Tuning an antibody Fv against a Veillonella helix-turn-helix protein

Our starting design is an antibody Fv, modelled against a largely helical face of a sigma factor-like helix-turn-helix DNA-binding protein from Veillonella. Every structure and binding outcome here comes from computational prediction, and none from measurement.

Here is the target: MDKDKALAEDIRRICHDIVKDVAGTVAKRKVNYYKSTERRLYAYSTLKVNIENYKKDLEDIKVESFERSKDFVTFMSNSGTKMQTDIETLREAKTLEIKRKMHIDECEIKEVDRALDAIANEEYKDIIRLYYFESKPQEEIAKLLHCVETTVWRQRKRLVDKLAIILYGADAVK

And here is the starting design: VH: EVQLLESGGGLVQPGGSLRLSCAASGFTVSEVDMNWVRQAPGKGLEWVSSIWGYSGVTYYADSVKGRFTISRDNSKNTLYLQMNSLRAEDTAVYYCAGDLDDEYDYVWGQGTTVTVSS VL: DIQMTQSPSSLSASVGDRVTITCRSSQRIYDMLNWYQQKPGKAPKLLIFVADNLQSGVPSRFRGSGSETDFTLTISGLQPEDSATYYCQQDGGPRITFGGGTKVEIK

Backbone model:
Amino acid sequence: MDKDKALAEDIRRICHDIVKDVAGTVAKRKVNYYKSTERRLYAYSTLKVNIENYKKDLEDIKVESFERSKDFVTFMSNSGTKMQTDIETLREAKTLEIKRKMHIDECEIKEVDRALDAIANEEYKDIIRLYYFESKPQEEIAKLLHCVETTVWRQRKRLVDKLAIILYGADAVK
Amino acid sequence: EVQLLESGGGLVQPGGSLRLSCAASGFTVSEVDMNWVRQAPGKGLEWVSSIWGYSGVTYYADSVKGRFTISRDNSKNTLYLQMNSLRAEDTAVYYCAGDLDDEYDYVWGQGTTVTVSS
Amino acid sequence: DIQMTQSPSSLSASVGDRVTITCRSSQRIYDMLNWYQQKPGKAPKLLIFVADNLQSGVPSRFRGSGSETDFTLTISGLQPEDSATYYCQQDGGPRITFGGGTKVEIK
Repeated sequence: MDKDKALAEDIRRICHDIVKDVAGTVAKRKVNYYKSTERRLYAYSTLKVNIENYKKDLEDIKVESFERSKDFVTFMSNSGTKMQTDIETLREAKTLEIKRKMHIDECEIKEVDRALDAIANEEYKDIIRLYYFESKPQEEIAKLLHCVETTVWRQRKRLVDKLAIILYGADAVK
Repeated sequence: EVQLLESGGGLVQPGGSLRLSCAASGFTVSEVDMNWVRQAPGKGLEWVSSIWGYSGVTYYADSVKGRFTISRDNSKNTLYLQMNSLRAEDTAVYYCAGDLDDEYDYVWGQGTTVTVSS
Repeated sequence: DIQMTQSPSSLSASVGDRVTITCRSSQRIYDMLNWYQQKPGKAPKLLIFVADNLQSGVPSRFRGSGSETDFTLTISGLQPEDSATYYCQQDGGPRITFGGGTKVEIK
């Protein structure tokens, strides 16, 4: 109880002090959650394109590796296997890096999709797609949705504020 | 302690190329939105390009799209602007700027001058 | 793109005067407008962010106001060191735009 408990208390006290310092630093930071949410909505379409490009890159690596493995084995048999291993290590590292990037982008897309699902029953939900994903001007959106531009503007702000709360939680209510 | 230092400006003929560099210290370029802003002699500020920190998404002014490429090298903590097919109207002081999340703090470099002249 | 129309293009005023600069956006940008000060040979300096928030270290004589499309920078009690060019800048979309600038000169 004595020595091990005292050490555990000391570690816990140090961790608490670090968390308190970090929380104080974060508390000084003013985050514009509306703006942050808009940036994530603007980025959404690009991330989807990235995913498709990553898939093509992975396919190209598989085709290249398969087509070249025969020639490489023959050359390496004459000069040694170390050369084949080095190239396969480089290809594996490139594959892992692409998969890591793809996973990060996929996780972001899933988080935005979950937020969009939470507004799926909103009367004006299509404003988000039309404005951020399709880059339509607000007068065209008003025409498509049979309303005035002022309605598009106000509903867009309201929906983004709601998405911000979904994405960032209680901090976005402040 | 937070600093941006641009380099790579100079005199170039129309149609030529330059690469501008912006070395950052005191923060990580991949964690903030980074921008290039230019100012022609006697003229106002004109945004050129952005790269967003987390996503790496890029945007360009119409006047430079297809000719300029913004990029970063995180191992060197450096922002770049590759400028191709330069025109006389690209003559300006080029600033790099970072939007640090902390209190909406913006950091600006001192600028590097690009002159496009025959 | 969101156009920013800034006026006047220049003004001349005396120390102690109230100076007003306006900026109008071509579409509603809520409160996503910044004001910058730039002195000759220097990089721009942020004065006001999110329409009416004073940046740390900026004198309280500077005040931002407005929303949606019409924004104003007011300098109450102009000082000699306020001689500069002022720019508004919209931050309401992914493509940033600046106003044309207002040169403030001391009489």

Numbering runs sequentially along each chain, without an antibody numbering scheme, and binder residues carry the label VH or VL.

At the center of the interface, target K35 forms salt bridges with VH D99 and VL D91, and target R39 with VH D33 and VL D91. To one side, VH W52 lies against target R39 and Y42, VH V57 against target A43 and T46, and VL P94 against target Y42. To the other, VL Y30 nestles among target Y34, W153, R156 and K157, while VL R28 and VL E68 lean on target W153. VL M32 covers target Y34 and K35, and VH Y104 reaches a target loop at N32.

1. VH Y104A likely leaves complex formation unaffected. The tyrosine in CDR-H3 rests on target N32, whereas alanine finds no lasting partner. The pose shifts, and VL Y30 loses its packing against target R156 and its hydrogen bond to the backbone of target K157. Even so, the ring seems dispensable here. We stay with the starting design.

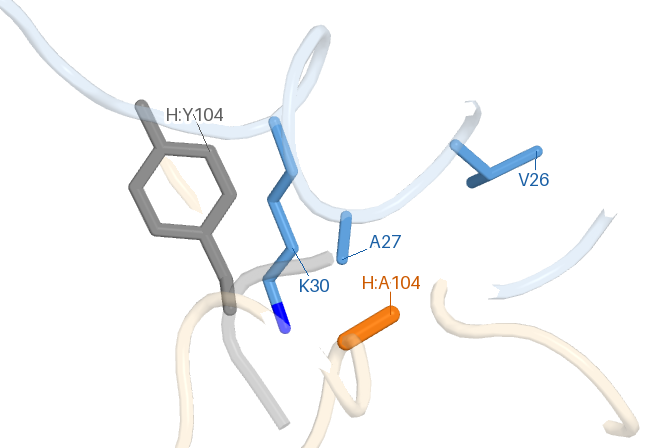
VH Y104A is shown with the old binder laid onto the new pose, the old side chain gray, the new one orange, and target V26, A27 and K30 blue. Only one of the repeated predictions is pictured each time, with dashes for its possible hydrogen bonds; only those that persist from model to model count as bonds in the text.

2. As for VH D101I, the binder is predicted to hold the target more tightly. The aspartate in CDR-H3 only grazes target K30, but isoleucine settles against target K35, and VH Y104 picks up target V31. Lysine has a long hydrocarbon stem beneath its charge, which plausibly suits a nonpolar neighbor. We carry this mutation forward.

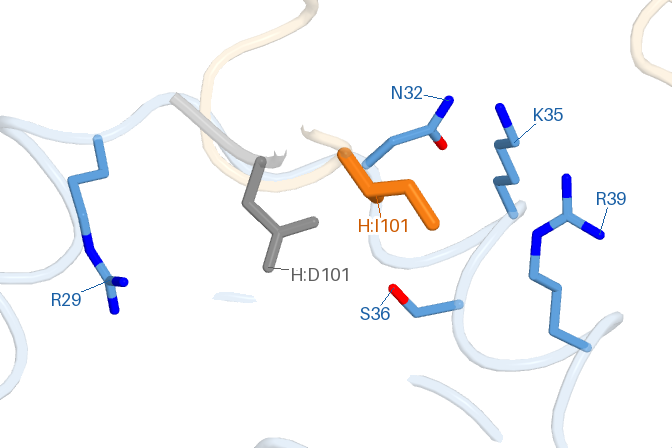
VH D101I is shown among target R29, N32, K35, S36 and R39.

3. With VH Y54R and VH E103D introduced together, predicted affinity rises. The tyrosine in CDR-H2 has no stable contact, while arginine forms salt bridges with target E108 and E111 and lies along target R40, despite their like charges. VH D103 merely brushes target K28 and K30, much as the glutamate brushes K30. Elsewhere, VL E68 gains a hydrogen bond to target W153, and VL Y30 loses its bond to the backbone of target K157. The contacts point to the arginine, but this design alone cannot separate the mutations. We keep both.

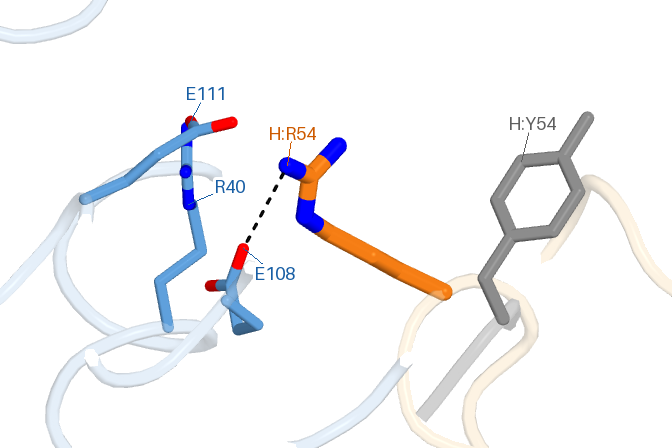
VH Y54R is shown with target R40, E108 and E111.

4. In terms of binding the target, VH Y106H is expected to put the binder on par with the best design so far. Neither tyrosine nor histidine engages the target consistently from this CDR-H3 position, which probably explains why swapping the rings matters so little. The tyrosine stays.

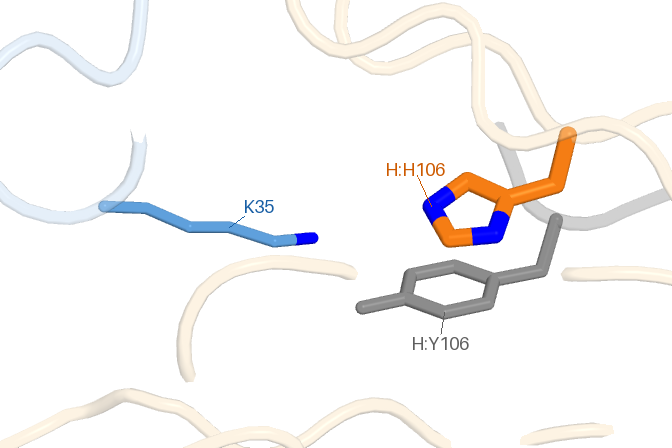
VH Y106H is shown with target K35.

5. Engineered into the best design so far, the VL P94N mutation loosens predicted binding. Both residues sit against target Y42 from CDR-L3, so the contacts offer no explanation. Proline may hold the loop in a useful shape, or offer the aromatic ring a better surface than a polar amide does. We retain the proline.

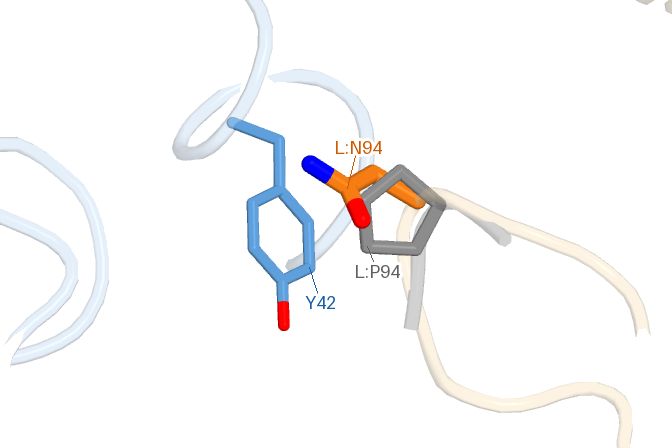
VL P94N is shown beside target Y42.

6. VL D91T likely disfavors complex formation, and by a wide predicted margin. In the best design so far, this CDR-L3 aspartate presses against target K35 and forms a salt bridge with it. Threonine is uncharged and hardly reaches the lysine. The natural inference is that this charge pair anchors the interface, and the aspartate stays.

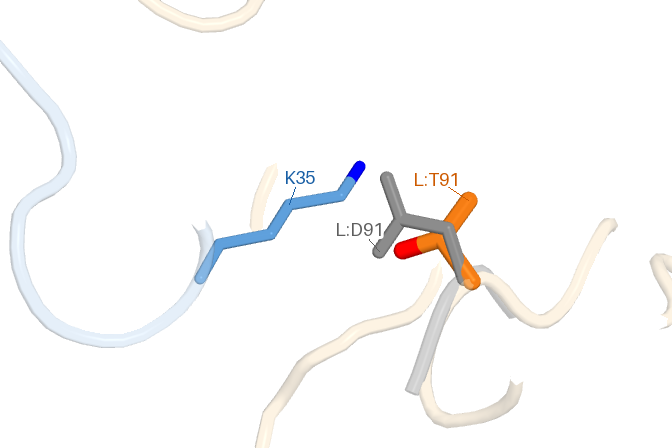
VL D91T is shown with target K35.

7. As for the reversion VH R54Y, the binder is predicted to hold the target more loosely. Tyrosine gives up the salt bridges to target E108 and E111 and the contact with target R40. VH D99 also loses its bridge to target R39, and VL Y30 its hydrogen bond to target R156. New contacts, from VH D103 to target R29 and from VL N53 to target K30, do not compensate. Because VH D103 is still present, this comparison shows that the arginine itself helps, and we keep it.

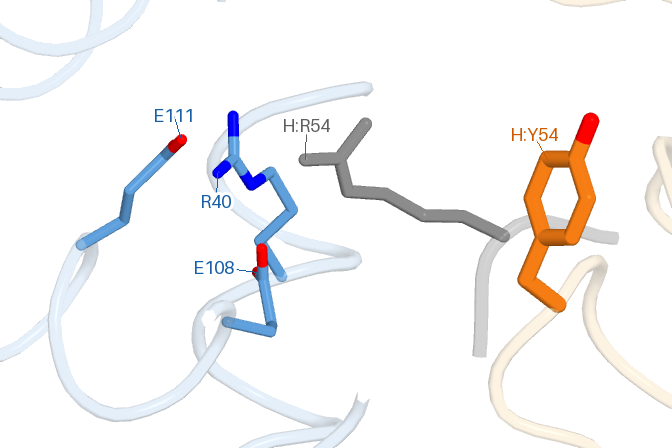
VH R54Y is shown with target R40, E108 and E111.

8. With VH R54E introduced, computed affinity falls. Glutamate keeps none of the arginine's contacts, and the hydrogen bonds from VL Y30 to target R156 and from VL E68 to target W153 also go. Neither an acid nor a neutral tyrosine can form salt bridges with target E108 and E111, so positive charge appears to be what this spot rewards. Arginine remains.

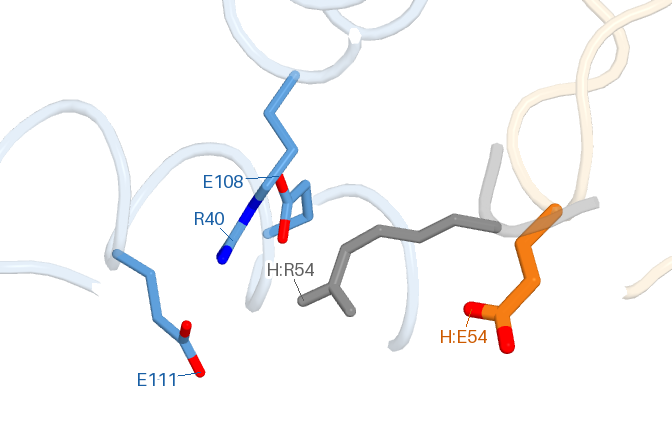
VH R54E is shown with target R40, E108 and E111.

9. For binding the target, VH Y104E is expected to make the binder inferior to the best design so far. The tyrosine, now resting on target K30, gives way to a glutamate that hydrogen bonds to the backbone of target N32, and VL E68 loses its bond to target W153. Since alanine is tolerated here in the starting design, the cost may come from adding a carboxylate more than from removing the ring. We keep tyrosine.

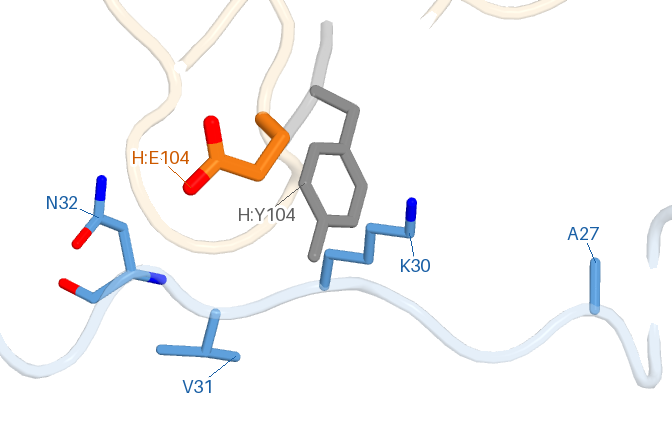
VH Y104E is shown near target A27, K30, V31 and N32.

10. Built into the best design so far, the VH D103T mutation preserves predicted binding. Aspartate skims target K28 and K30, and threonine skims only K30, so the charge at this edge of CDR-H3 seems to contribute little. The hydrogen bond from VL E68 to target W153 disappears again, this time without evident cost. With nothing gained, aspartate stays.

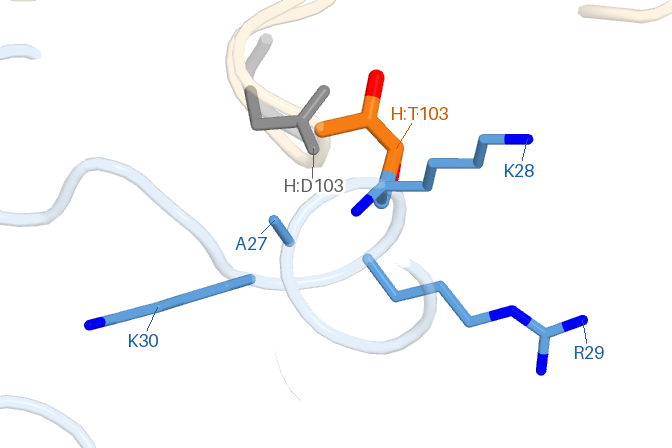
VH D103T is shown alongside target A27, K28, R29 and K30.

11. Together, VH D99W and VL D91M likely disfavor complex formation, with a large predicted loss. VH D99 bridges from CDR-H3 to target K35 and R39, whereas tryptophan makes no persistent contact. VL M91 hydrogen bonds to target K35 through its own backbone, but the salt bridge is gone. VH D102 gains a hydrogen bond to target S36, while VH D33, VH R54 and VL Y30 all lose some contact. Stripping target K35 of both acidic partners is a plausible cause, although we cannot assign the tryptophan its own share. Neither mutation is kept.

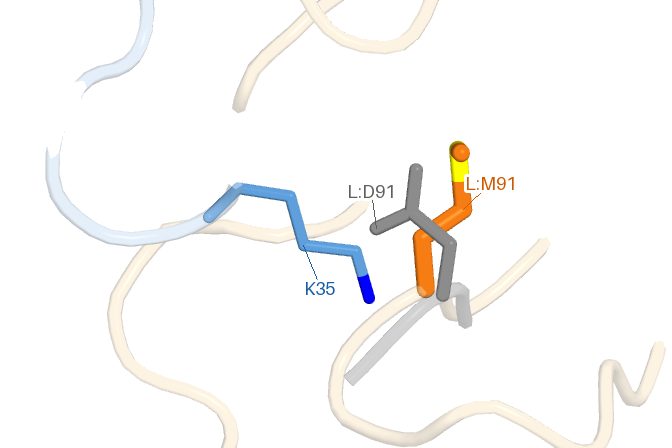
VL D91M is shown with target K35.

12. Turning to VH Y59W, the binder is predicted to grip the target more tightly. Both aromatic side chains make only glancing contact with target Y42 from CDR-H2, so the local contacts do not explain the gain. Elsewhere, VH I101 now lies against target R39, which suggests that the larger ring may act indirectly on how the loops sit. We carry the tryptophan forward.

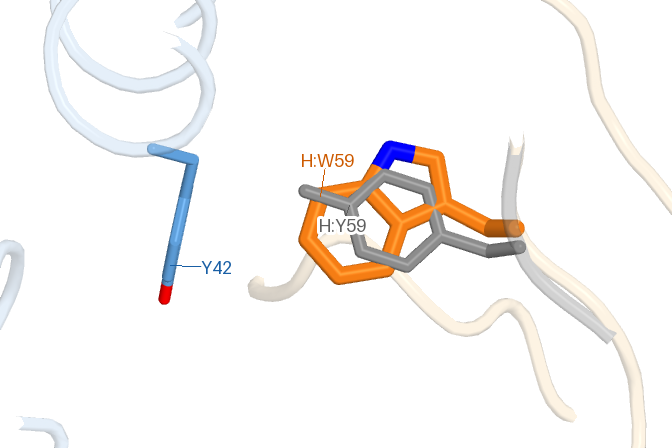
VH Y59W is shown beside target Y42.

13. With VL M32E introduced, modelled affinity holds steady. The methionine in CDR-L1 covers target Y34 and K35, while glutamate loses that packing and sits near the like charge of target E38. The pose shifts, separating VH D102 from target V31 and VH Y104 from target K30, and breaking the bond from VL Y30 to the backbone of target W153. These contacts would suggest a penalty, so they leave the result unexplained. Methionine stays.

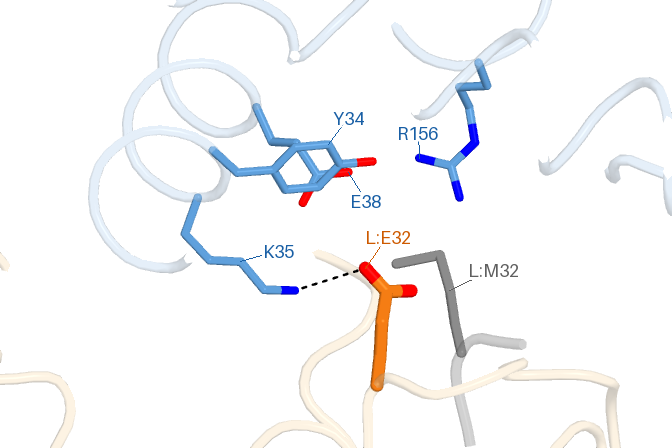
VL M32E is shown among target Y34, K35, E38 and R156.

14. In terms of predicted binding, VH D33E leaves the binder inferior to the best design so far. Either acid in CDR-H1 lies against target R39 and forms a salt bridge with it. The losses are nearby: VH D99 no longer bridges to target R39, and VH R54 loses its packing with target R40 and its bridge to target E111. The extra methylene may disturb a closely fitted network of charges. We keep aspartate.

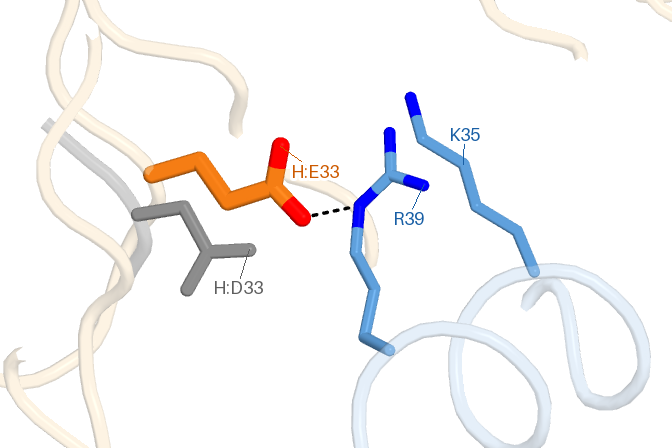
VH D33E is shown with target K35 and R39.

15. Engineered into the best design so far, the VL N53W mutation loosens modelled binding. The asparagine in CDR-L2 has no regular partner, and tryptophan does reach target K30. However, VH I101 loses contact with target R39, and VH D102 with target V31. Perhaps bulk at the rim unsettles CDR-H3, costing more than it adds. Asparagine remains.

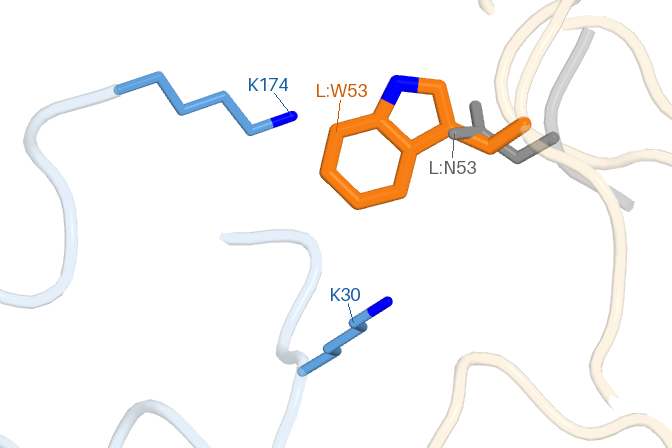
VL N53W is shown with target K30 and K174.

16. VL R28N likely favors complex formation, according to the prediction. Both residues lean on target W153 from CDR-L1, and VL E68 loses its hydrogen bond to that tryptophan, so the contacts do not account for the gain. One possibility is that a smaller, neutral side chain better suits a target helix that also bears R156 and K157. We keep this mutation.

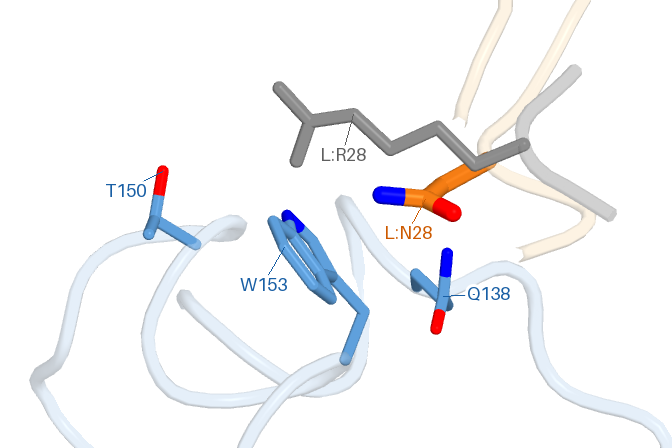
VL R28N is shown with target Q138, T150 and W153.

The best design overall therefore carries VH Y54R, VH Y59W, VH D101I, VH E103D and VL R28N. It is predicted to bind far better than the starting design, and its interface is modelled with confidence.

Here is its sequence: VH: EVQLLESGGGLVQPGGSLRLSCAASGFTVSEVDMNWVRQAPGKGLEWVSSIWGRSGVTWYADSVKGRFTISRDNSKNTLYLQMNSLRAEDTAVYYCAGDLIDDYDYVWGQGTTVTVSS VL: DIQMTQSPSSLSASVGDRVTITCRSSQNIYDMLNWYQQKPGKAPKLLIFVADNLQSGVPSRFRGSGSETDFTLTISGLQPEDSATYYCQQDGGPRITFGGGTKVEIK

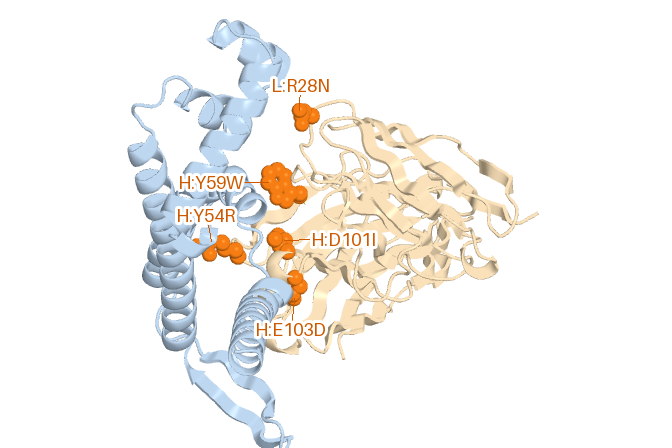
The whole final complex is shown with the target pale blue, the binder pale orange, and the side chains that differ from the start as orange spheres.

So what does this target want from a binder? The predictions favor short acids around target K35 and R39, supplied by VH D33, VH D99 and VL D91, with the clearest evidence for VL D91. They favor a nonpolar side chain, VH I101, against those same basic residues, and a positive one, VH R54, facing target E108 and E111. Near target Y42 they prefer VL P94 and VH W59, and beside target W153 they prefer neutral VL N28 to arginine. VH W52, VH V57 and VL Y30 provide packing in both the starting and final models, although no mutation tests them.

The predictions argue against removing the acidic partners of target K35, lengthening VH D33, replacing VH R54 with tyrosine or glutamate, putting glutamate at VH 104, or putting tryptophan at VL 53. They tolerate VH D103T, VH Y104A, VH Y106H and VL M32E without rewarding them. Above all, they favor keeping the central charge network intact and adding complementary side chains around it, since a new contact at the rim can come at the expense of the center.